Our target is a YgjP-like metallopeptidase domain-containing protein from unclassified Ignavibacteria, possibly just one domain of it. The site combines an exposed strand edge with neighboring helices rich in aromatic residues and lysines.

Here is the target: MKVENRDIKYPRIELRTGQLHFILPMNMQYHPIMDKYEYWITEKKNEINKALKHAEKLKLHSRNQEEVKVLINKLIDEYSSEYSIVVNRIVLRKLISKWGSCSSQGSLTFNKMLTYLRDHHFRYVVFHELIHLIERKHTHKYWSLISEKFPDYKEIENELLSYWFLINKKGKR

And here is the starting design, a 73-residue minibinder: QRYEFIDLDGDDAEELLAEAFNLDDDGDDNFFPIILRVTFQDGDRERSFYLVYLFREDDGDAYLVGTFYFTDN

Predicted complex (target, then binder):
């Protein structure tokens, strides 16, 4: 573990060769950060390392855009009926930083990169965004609904990070 | 891509993070961003994944309120 102070506004942590390197703003001390964030930092480091290692073994699926649209519409019809949810609009486009999003107006947006996910994870992303129409925050109720349908959601979330690393490492667009 | 050119060492990093997380609130909110840089080799180039985690701090507690991922080119 290494600690360095620089003339910056926000802390940055680099993960190289399995070692954390803290790059901190001037006048920010390491110990208060670790007192408050140590558990989270440790767990996040483990999640990232696991996802990076898993990404080496992961294979990208591929679907044409019509198959993606058909599957999204089928899943939305199925899930919205099951949970009595109203969906006003579905958008498919490239997103830079997320697999999907949900607006307060009942609009769902999905990333074109869903084409690369295996079927189980594709279904999870669609469900994940749909439930935000009734539980906008990641509350206990939200995760209860998620875990009832996807009891393996923690593993799915970690593998989604692996897909993210793999897709972006290979320069997929 | 808009986000691939964020200067995390610049003076405006707080404003860029606020825009990325749609933080229009002012006043009493205490935000603490943690920015993870994960470096990898792409041929003869060194590239990075940036994983941005925004916390809200509240009297000794902290909870994650946003995430944002991007890569450099």

All the structures and effects on binding come from a prediction model, and none has been measured.

At the start, the binder's first strand pairs with the target's backbone at Ile13 and Leu15, while its sheet meets the target's helices.

The first trial makes Phe49→His and Tyr53→Val, both in the binder's second strand. Predicted affinity is far lower than that of the running best, here the starting design. Phe49 lies against the target's Phe165, Asn168 and Lys169, and Tyr53 against its Trp40 and Lys44. The variant has no reliable pose, so we can only suspect that those aromatic contacts are missed.

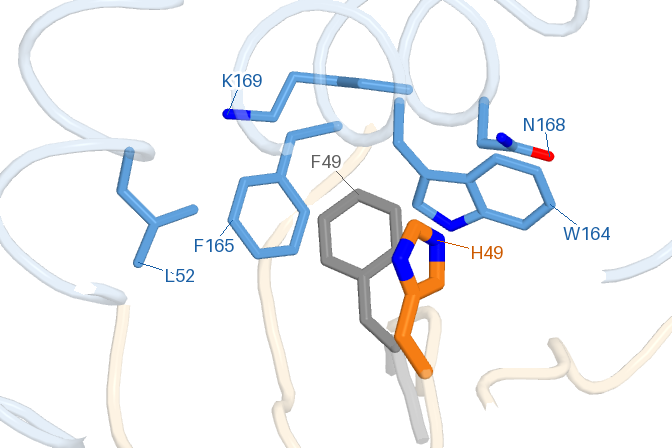
Phe49→His, laid onto the earlier pose near target Trp164, Phe165, Asn168 and Lys169, with the old side chain gray, the new orange and target residues blue. In every panel, a dashed line is a polar contact in that particular model; some don't hold up in repeat predictions, and the text doesn't count them.

With Ala13→Leu in the first helix and Ile35→Trp in the first strand, the binder likely ranks below the running best in predicted binding. Both new side chains reach the target's Arg12, but position 35 loses its backbone bond to target Ile13, and binder Asp9 loses its salt bridge to Arg12. The added bulk may disturb the pairing.

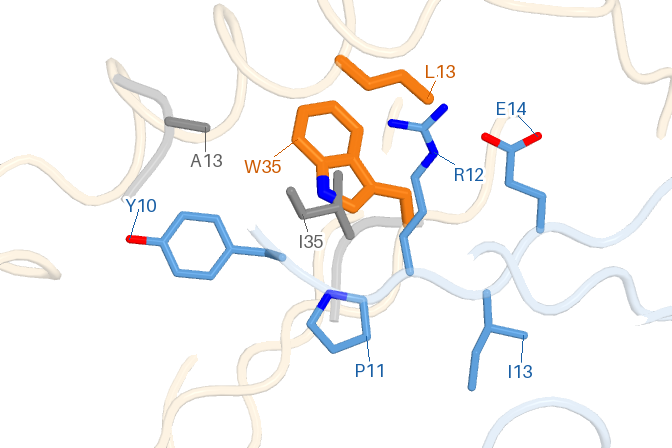
Ile35→Trp and Ala13→Leu beside target Tyr10 through Glu14.

Next come Pro33→Leu and Leu36→Met, both in the first strand. The prediction is better, and we carry both forward. Proline rests against target Tyr10 but has no amide hydrogen to donate; leucine forms backbone bonds with target Pro11 and Ile13. Methionine trades contact with Ile13 for the target's Leu15, Ile41, Lys44 and Ile48. Longer pairing and deeper hydrophobic reach could each contribute.

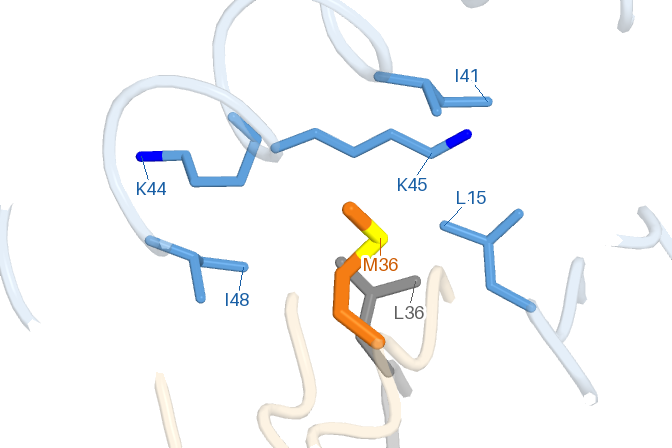
Leu36→Met among target Leu15, Ile41, Lys44, Lys45 and Ile48, with the old binder laid onto the new pose.

Now take Asn22→Lys, in a loop, with Leu33→Asn. Computed affinity seems lower than the running best's. Position 22 hardly meets the target either way. Asn33 touches target Tyr10, but the backbone bonds to Pro11 and Ile13 vanish and the pose moves. An amide hydrogen alone is apparently not enough.

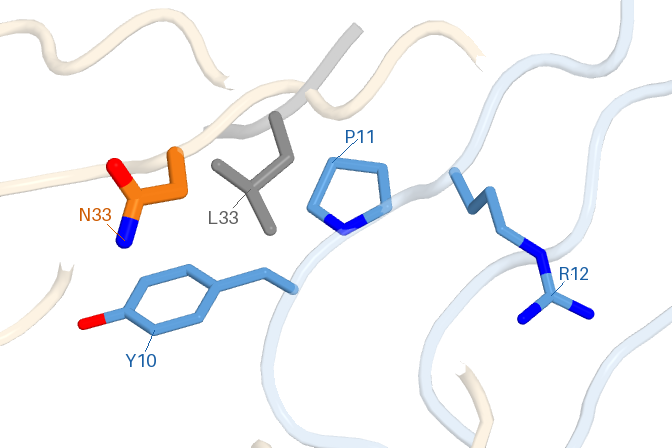
Leu33→Asn beside target Tyr10, Pro11 and Arg12.

With Leu33→Phe and Phe40→Leu, both in the first strand, the binder is expected to rank above the running best, and both edits stay. Phe33 keeps the backbone bonds and lies against target Tyr10 as well as Arg12, good partners for an aromatic ring. Position 40 moves from target Lys169 to Leu52. We cannot divide the credit.

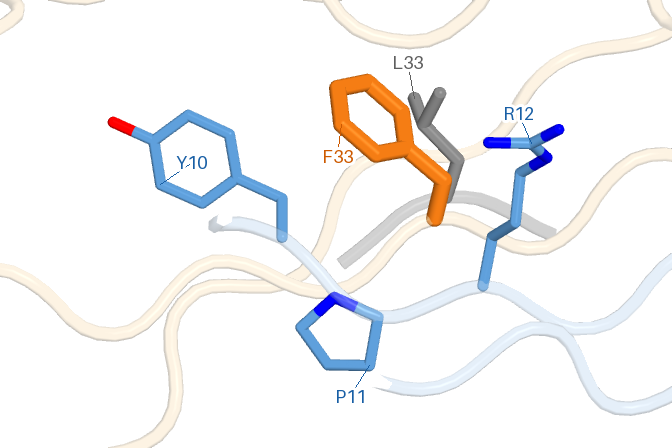
Leu33→Phe beside target Tyr10, Pro11 and Arg12.

The next trial pairs Asp24→Met, in a loop, with Gln41→Glu, in the first strand. The model calls this worse. The old residues only graze the target, and the new ones make no lasting contact. Elsewhere, binder Leu8 and Asp9 lose target Arg16, but the local contacts don't explain why.

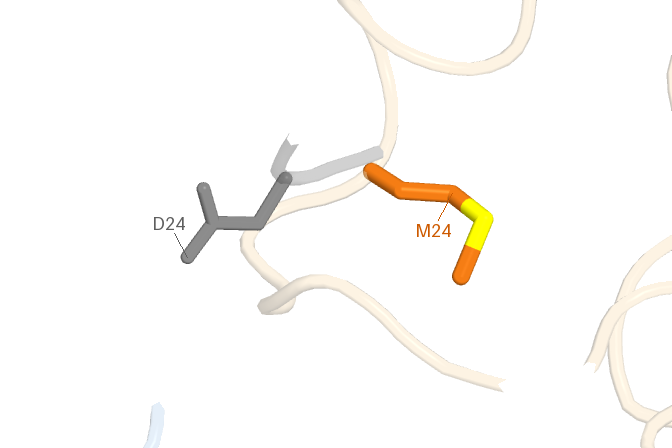
Asp24→Met, with the old binder laid onto the new pose and no target residue close enough to draw.

For Ile34→Val and Phe49→Tyr, predicted affinity falls far below the running best's. Binder Ile34 nestles against the target's Tyr37, Trp40 and Ile41; the shorter valine meets only Ile13. Tyr49 keeps target Phe165 and swaps Asn168 for Trp164. Lost hydrophobic packing at 34 is a plausible cause, though the new hydroxyl may matter too.

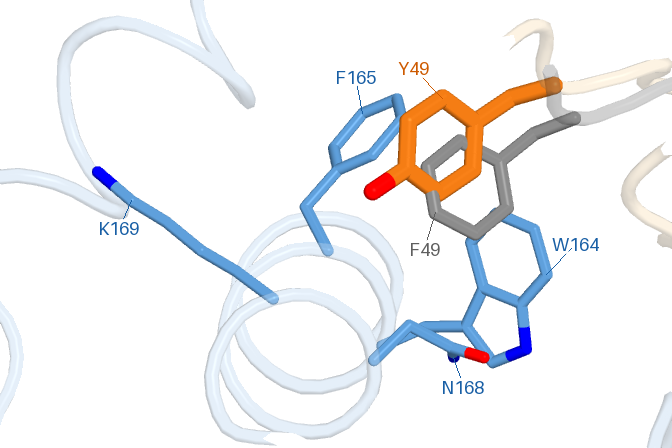
Phe49→Tyr near target Trp164, Phe165, Asn168 and Lys169.

With Phe33→Pro and Gln41→Glu, the binder likely ranks far below the running best in modelled binding. Proline keeps target Tyr10 but gives up Arg12 and both backbone bonds, and the binder shifts. Glu41 again finds no stable partner. Broken strand pairing is the natural suspect.

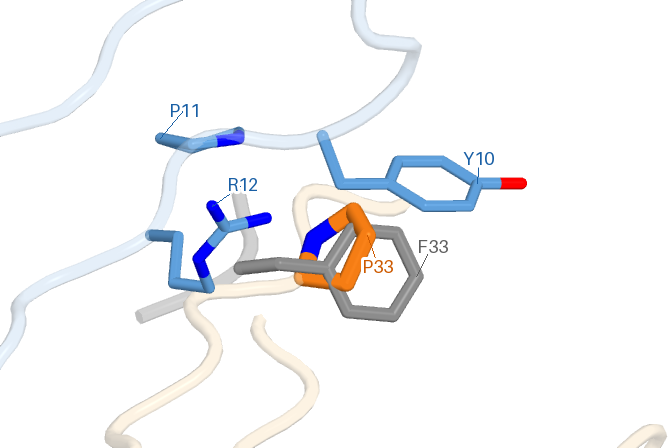
Phe33→Pro beside target Tyr10, Pro11 and Arg12.

Then we have Tyr3→Trp, near the binder's amino terminus, and Leu40→Trp. The prediction is about the same, so the running best stands. Position 3 loses a faint touch on target Ile96, and position 40 exchanges target Leu52 for Lys169. There seems to be room for a large ring at 40, without evident benefit.

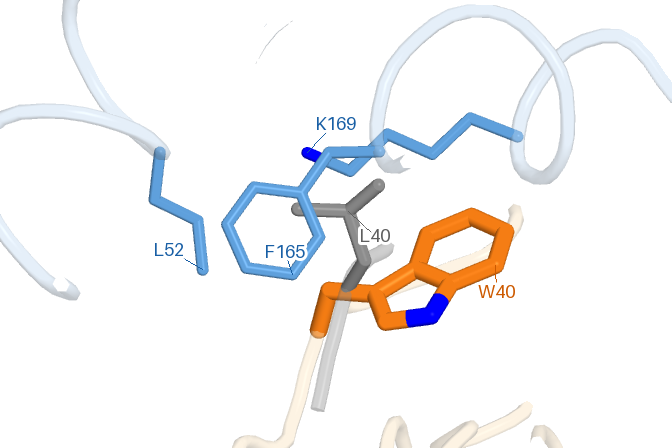
Leu40→Trp near target Leu52, Phe165 and Lys169.

For Phe31→Val and Phe33→Met, both in the first strand, computed affinity is far lower than the running best's. Valine still touches target Tyr10. Methionine keeps the backbone bond to Pro11, but loses the one to Ile13 and the packing against Tyr10 and Arg12. Being hydrophobic may not suffice here; shape probably counts.

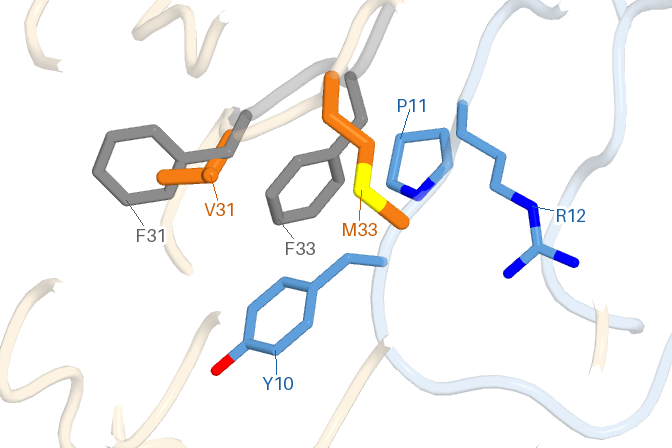
Phe33→Met and Phe31→Val beside target Tyr10, Pro11 and Arg12.

With Leu23→Gln, in a loop, and Tyr53→Arg, the binder is expected to rank far below the running best. Leu23 rests on target Tyr10, and Tyr53 on Trp40 and Lys44. No trustworthy pose emerges, so any explanation is tentative, but arginine would bring positive charge close to that lysine.

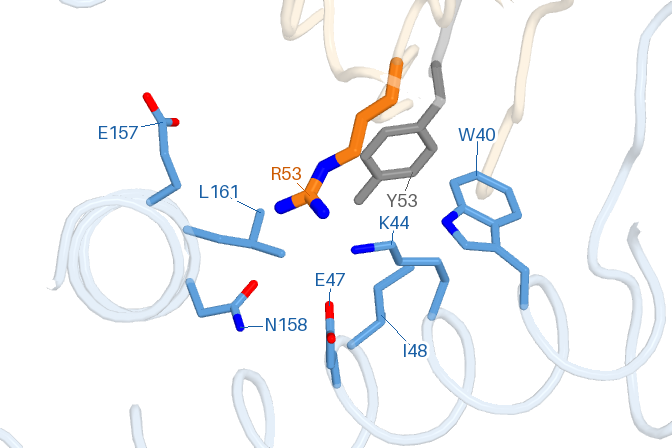
Tyr53→Arg near target residues including Trp40, Lys44, Ile48 and Leu161.

Next is Phe49→His with Phe68→Ala, the latter in the third strand. The predicted result is worse. Histidine keeps target Phe165 but loses Asn168, while position 68 moves from target Ser97 to Lys98. Both edits shed hydrophobic surface, which may be the cost. Still, a pose survives with His49, hinting that Tyr53→Val contributed to its loss in the first trial.

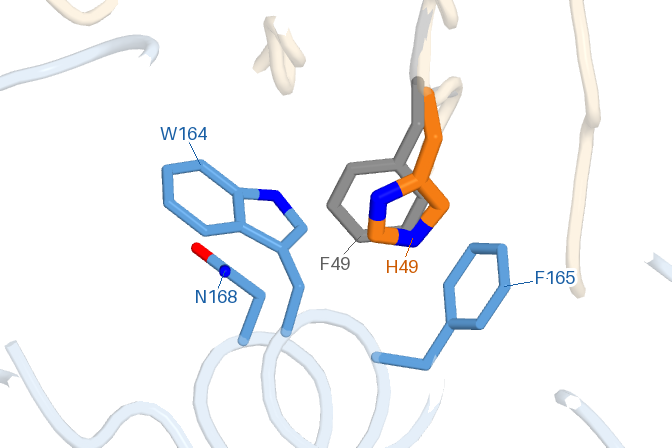
Phe49→His near target Trp164, Phe165 and Asn168.

For Leu8→Phe, in a loop, and Tyr53→Asp, predicted affinity is far below the running best's. Position 8 loses its backbone bond to target Arg12 and its contact with Arg16. Asp53 forms a salt bridge with target Lys44 but leaves Trp40, as does binder Ile34. A charge pair seems a poor substitute for that packing.

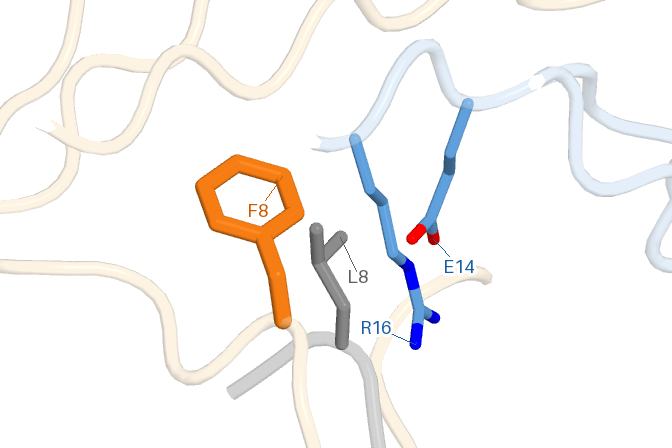
Leu8→Phe near target Glu14 and Arg16.

With Leu17→Glu in the first helix and Phe32→Asn in the first strand, the binder likely ranks far below the running best in computed binding. Leu17 only brushes target Arg12, and glutamate makes no lasting contact. Phe32 bridges the target's Pro11, Arg12 and Ile13 to its helical Ile33 and Tyr37. Small, polar asparagine scarcely reaches this patch, and the pose moves, suggesting a lost anchor.

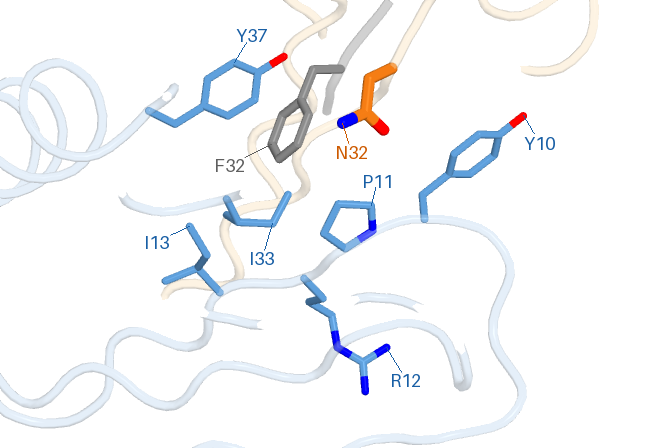
Phe32→Asn among target Tyr10 through Ile13, Ile33 and Tyr37.

Now consider Glu15→Asp in the first helix and Tyr69→Pro in the third strand. The prediction is better, and both are kept. Position 15 stays clear of the target. Position 69 gives up target Leu161 and a backbone bond to Ser97, but proline sits against Ile96, Ser97 and Trp164. Binder Tyr3 also gains contact with target Trp164 and a hydrogen bond to Asn168. Perhaps the compact ring makes room for it, though neither edit is tested alone.

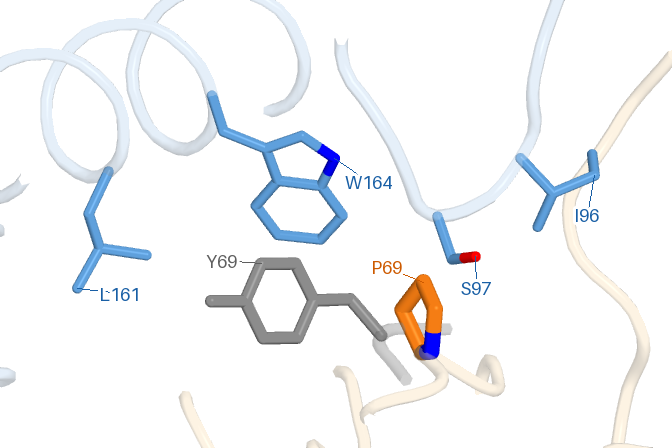
Tyr69→Pro near target Ile96, Ser97, Leu161 and Trp164.

That gives us the best design overall, predicted to bind far better than the start, with a confidently modelled interface. It carries Glu15→Asp, Pro33→Phe, Leu36→Met, Phe40→Leu and Tyr69→Pro.

Its sequence is: QRYEFIDLDGDDAEDLLAEAFNLDDDGDDNFFFIIMRVTLQDGDRERSFYLVYLFREDDGDAYLVGTFPFTDN

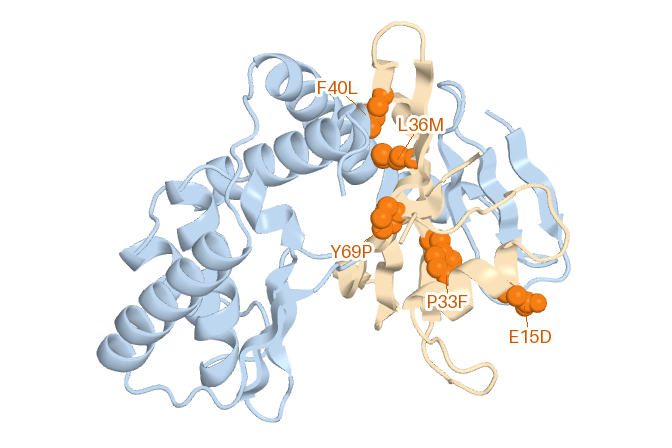
The final complex, with the target pale blue, the binder pale orange and side chains that differ from the start as orange spheres.

So what does this target want? Remembering that the edits come in pairs, the predictions favor a strand whose positions 33, 35 and 37 pair with the target's Pro11, Ile13 and Leu15, with phenylalanine at 33 against its Tyr10 and Arg12. They favor hydrophobic side chains facing the helices: the binder's Phe32, Ile34, Met36 and Phe49, with Tyr53 covering target Trp40 and Lys44. A compact proline suits 69, and 40 appears tolerant. They disfavor proline, asparagine or methionine at 33, tryptophan at 35, shrinking 32 or 34, and replacing the rings at 49 and 53 with more polar or smaller side chains, even when a salt bridge is on offer.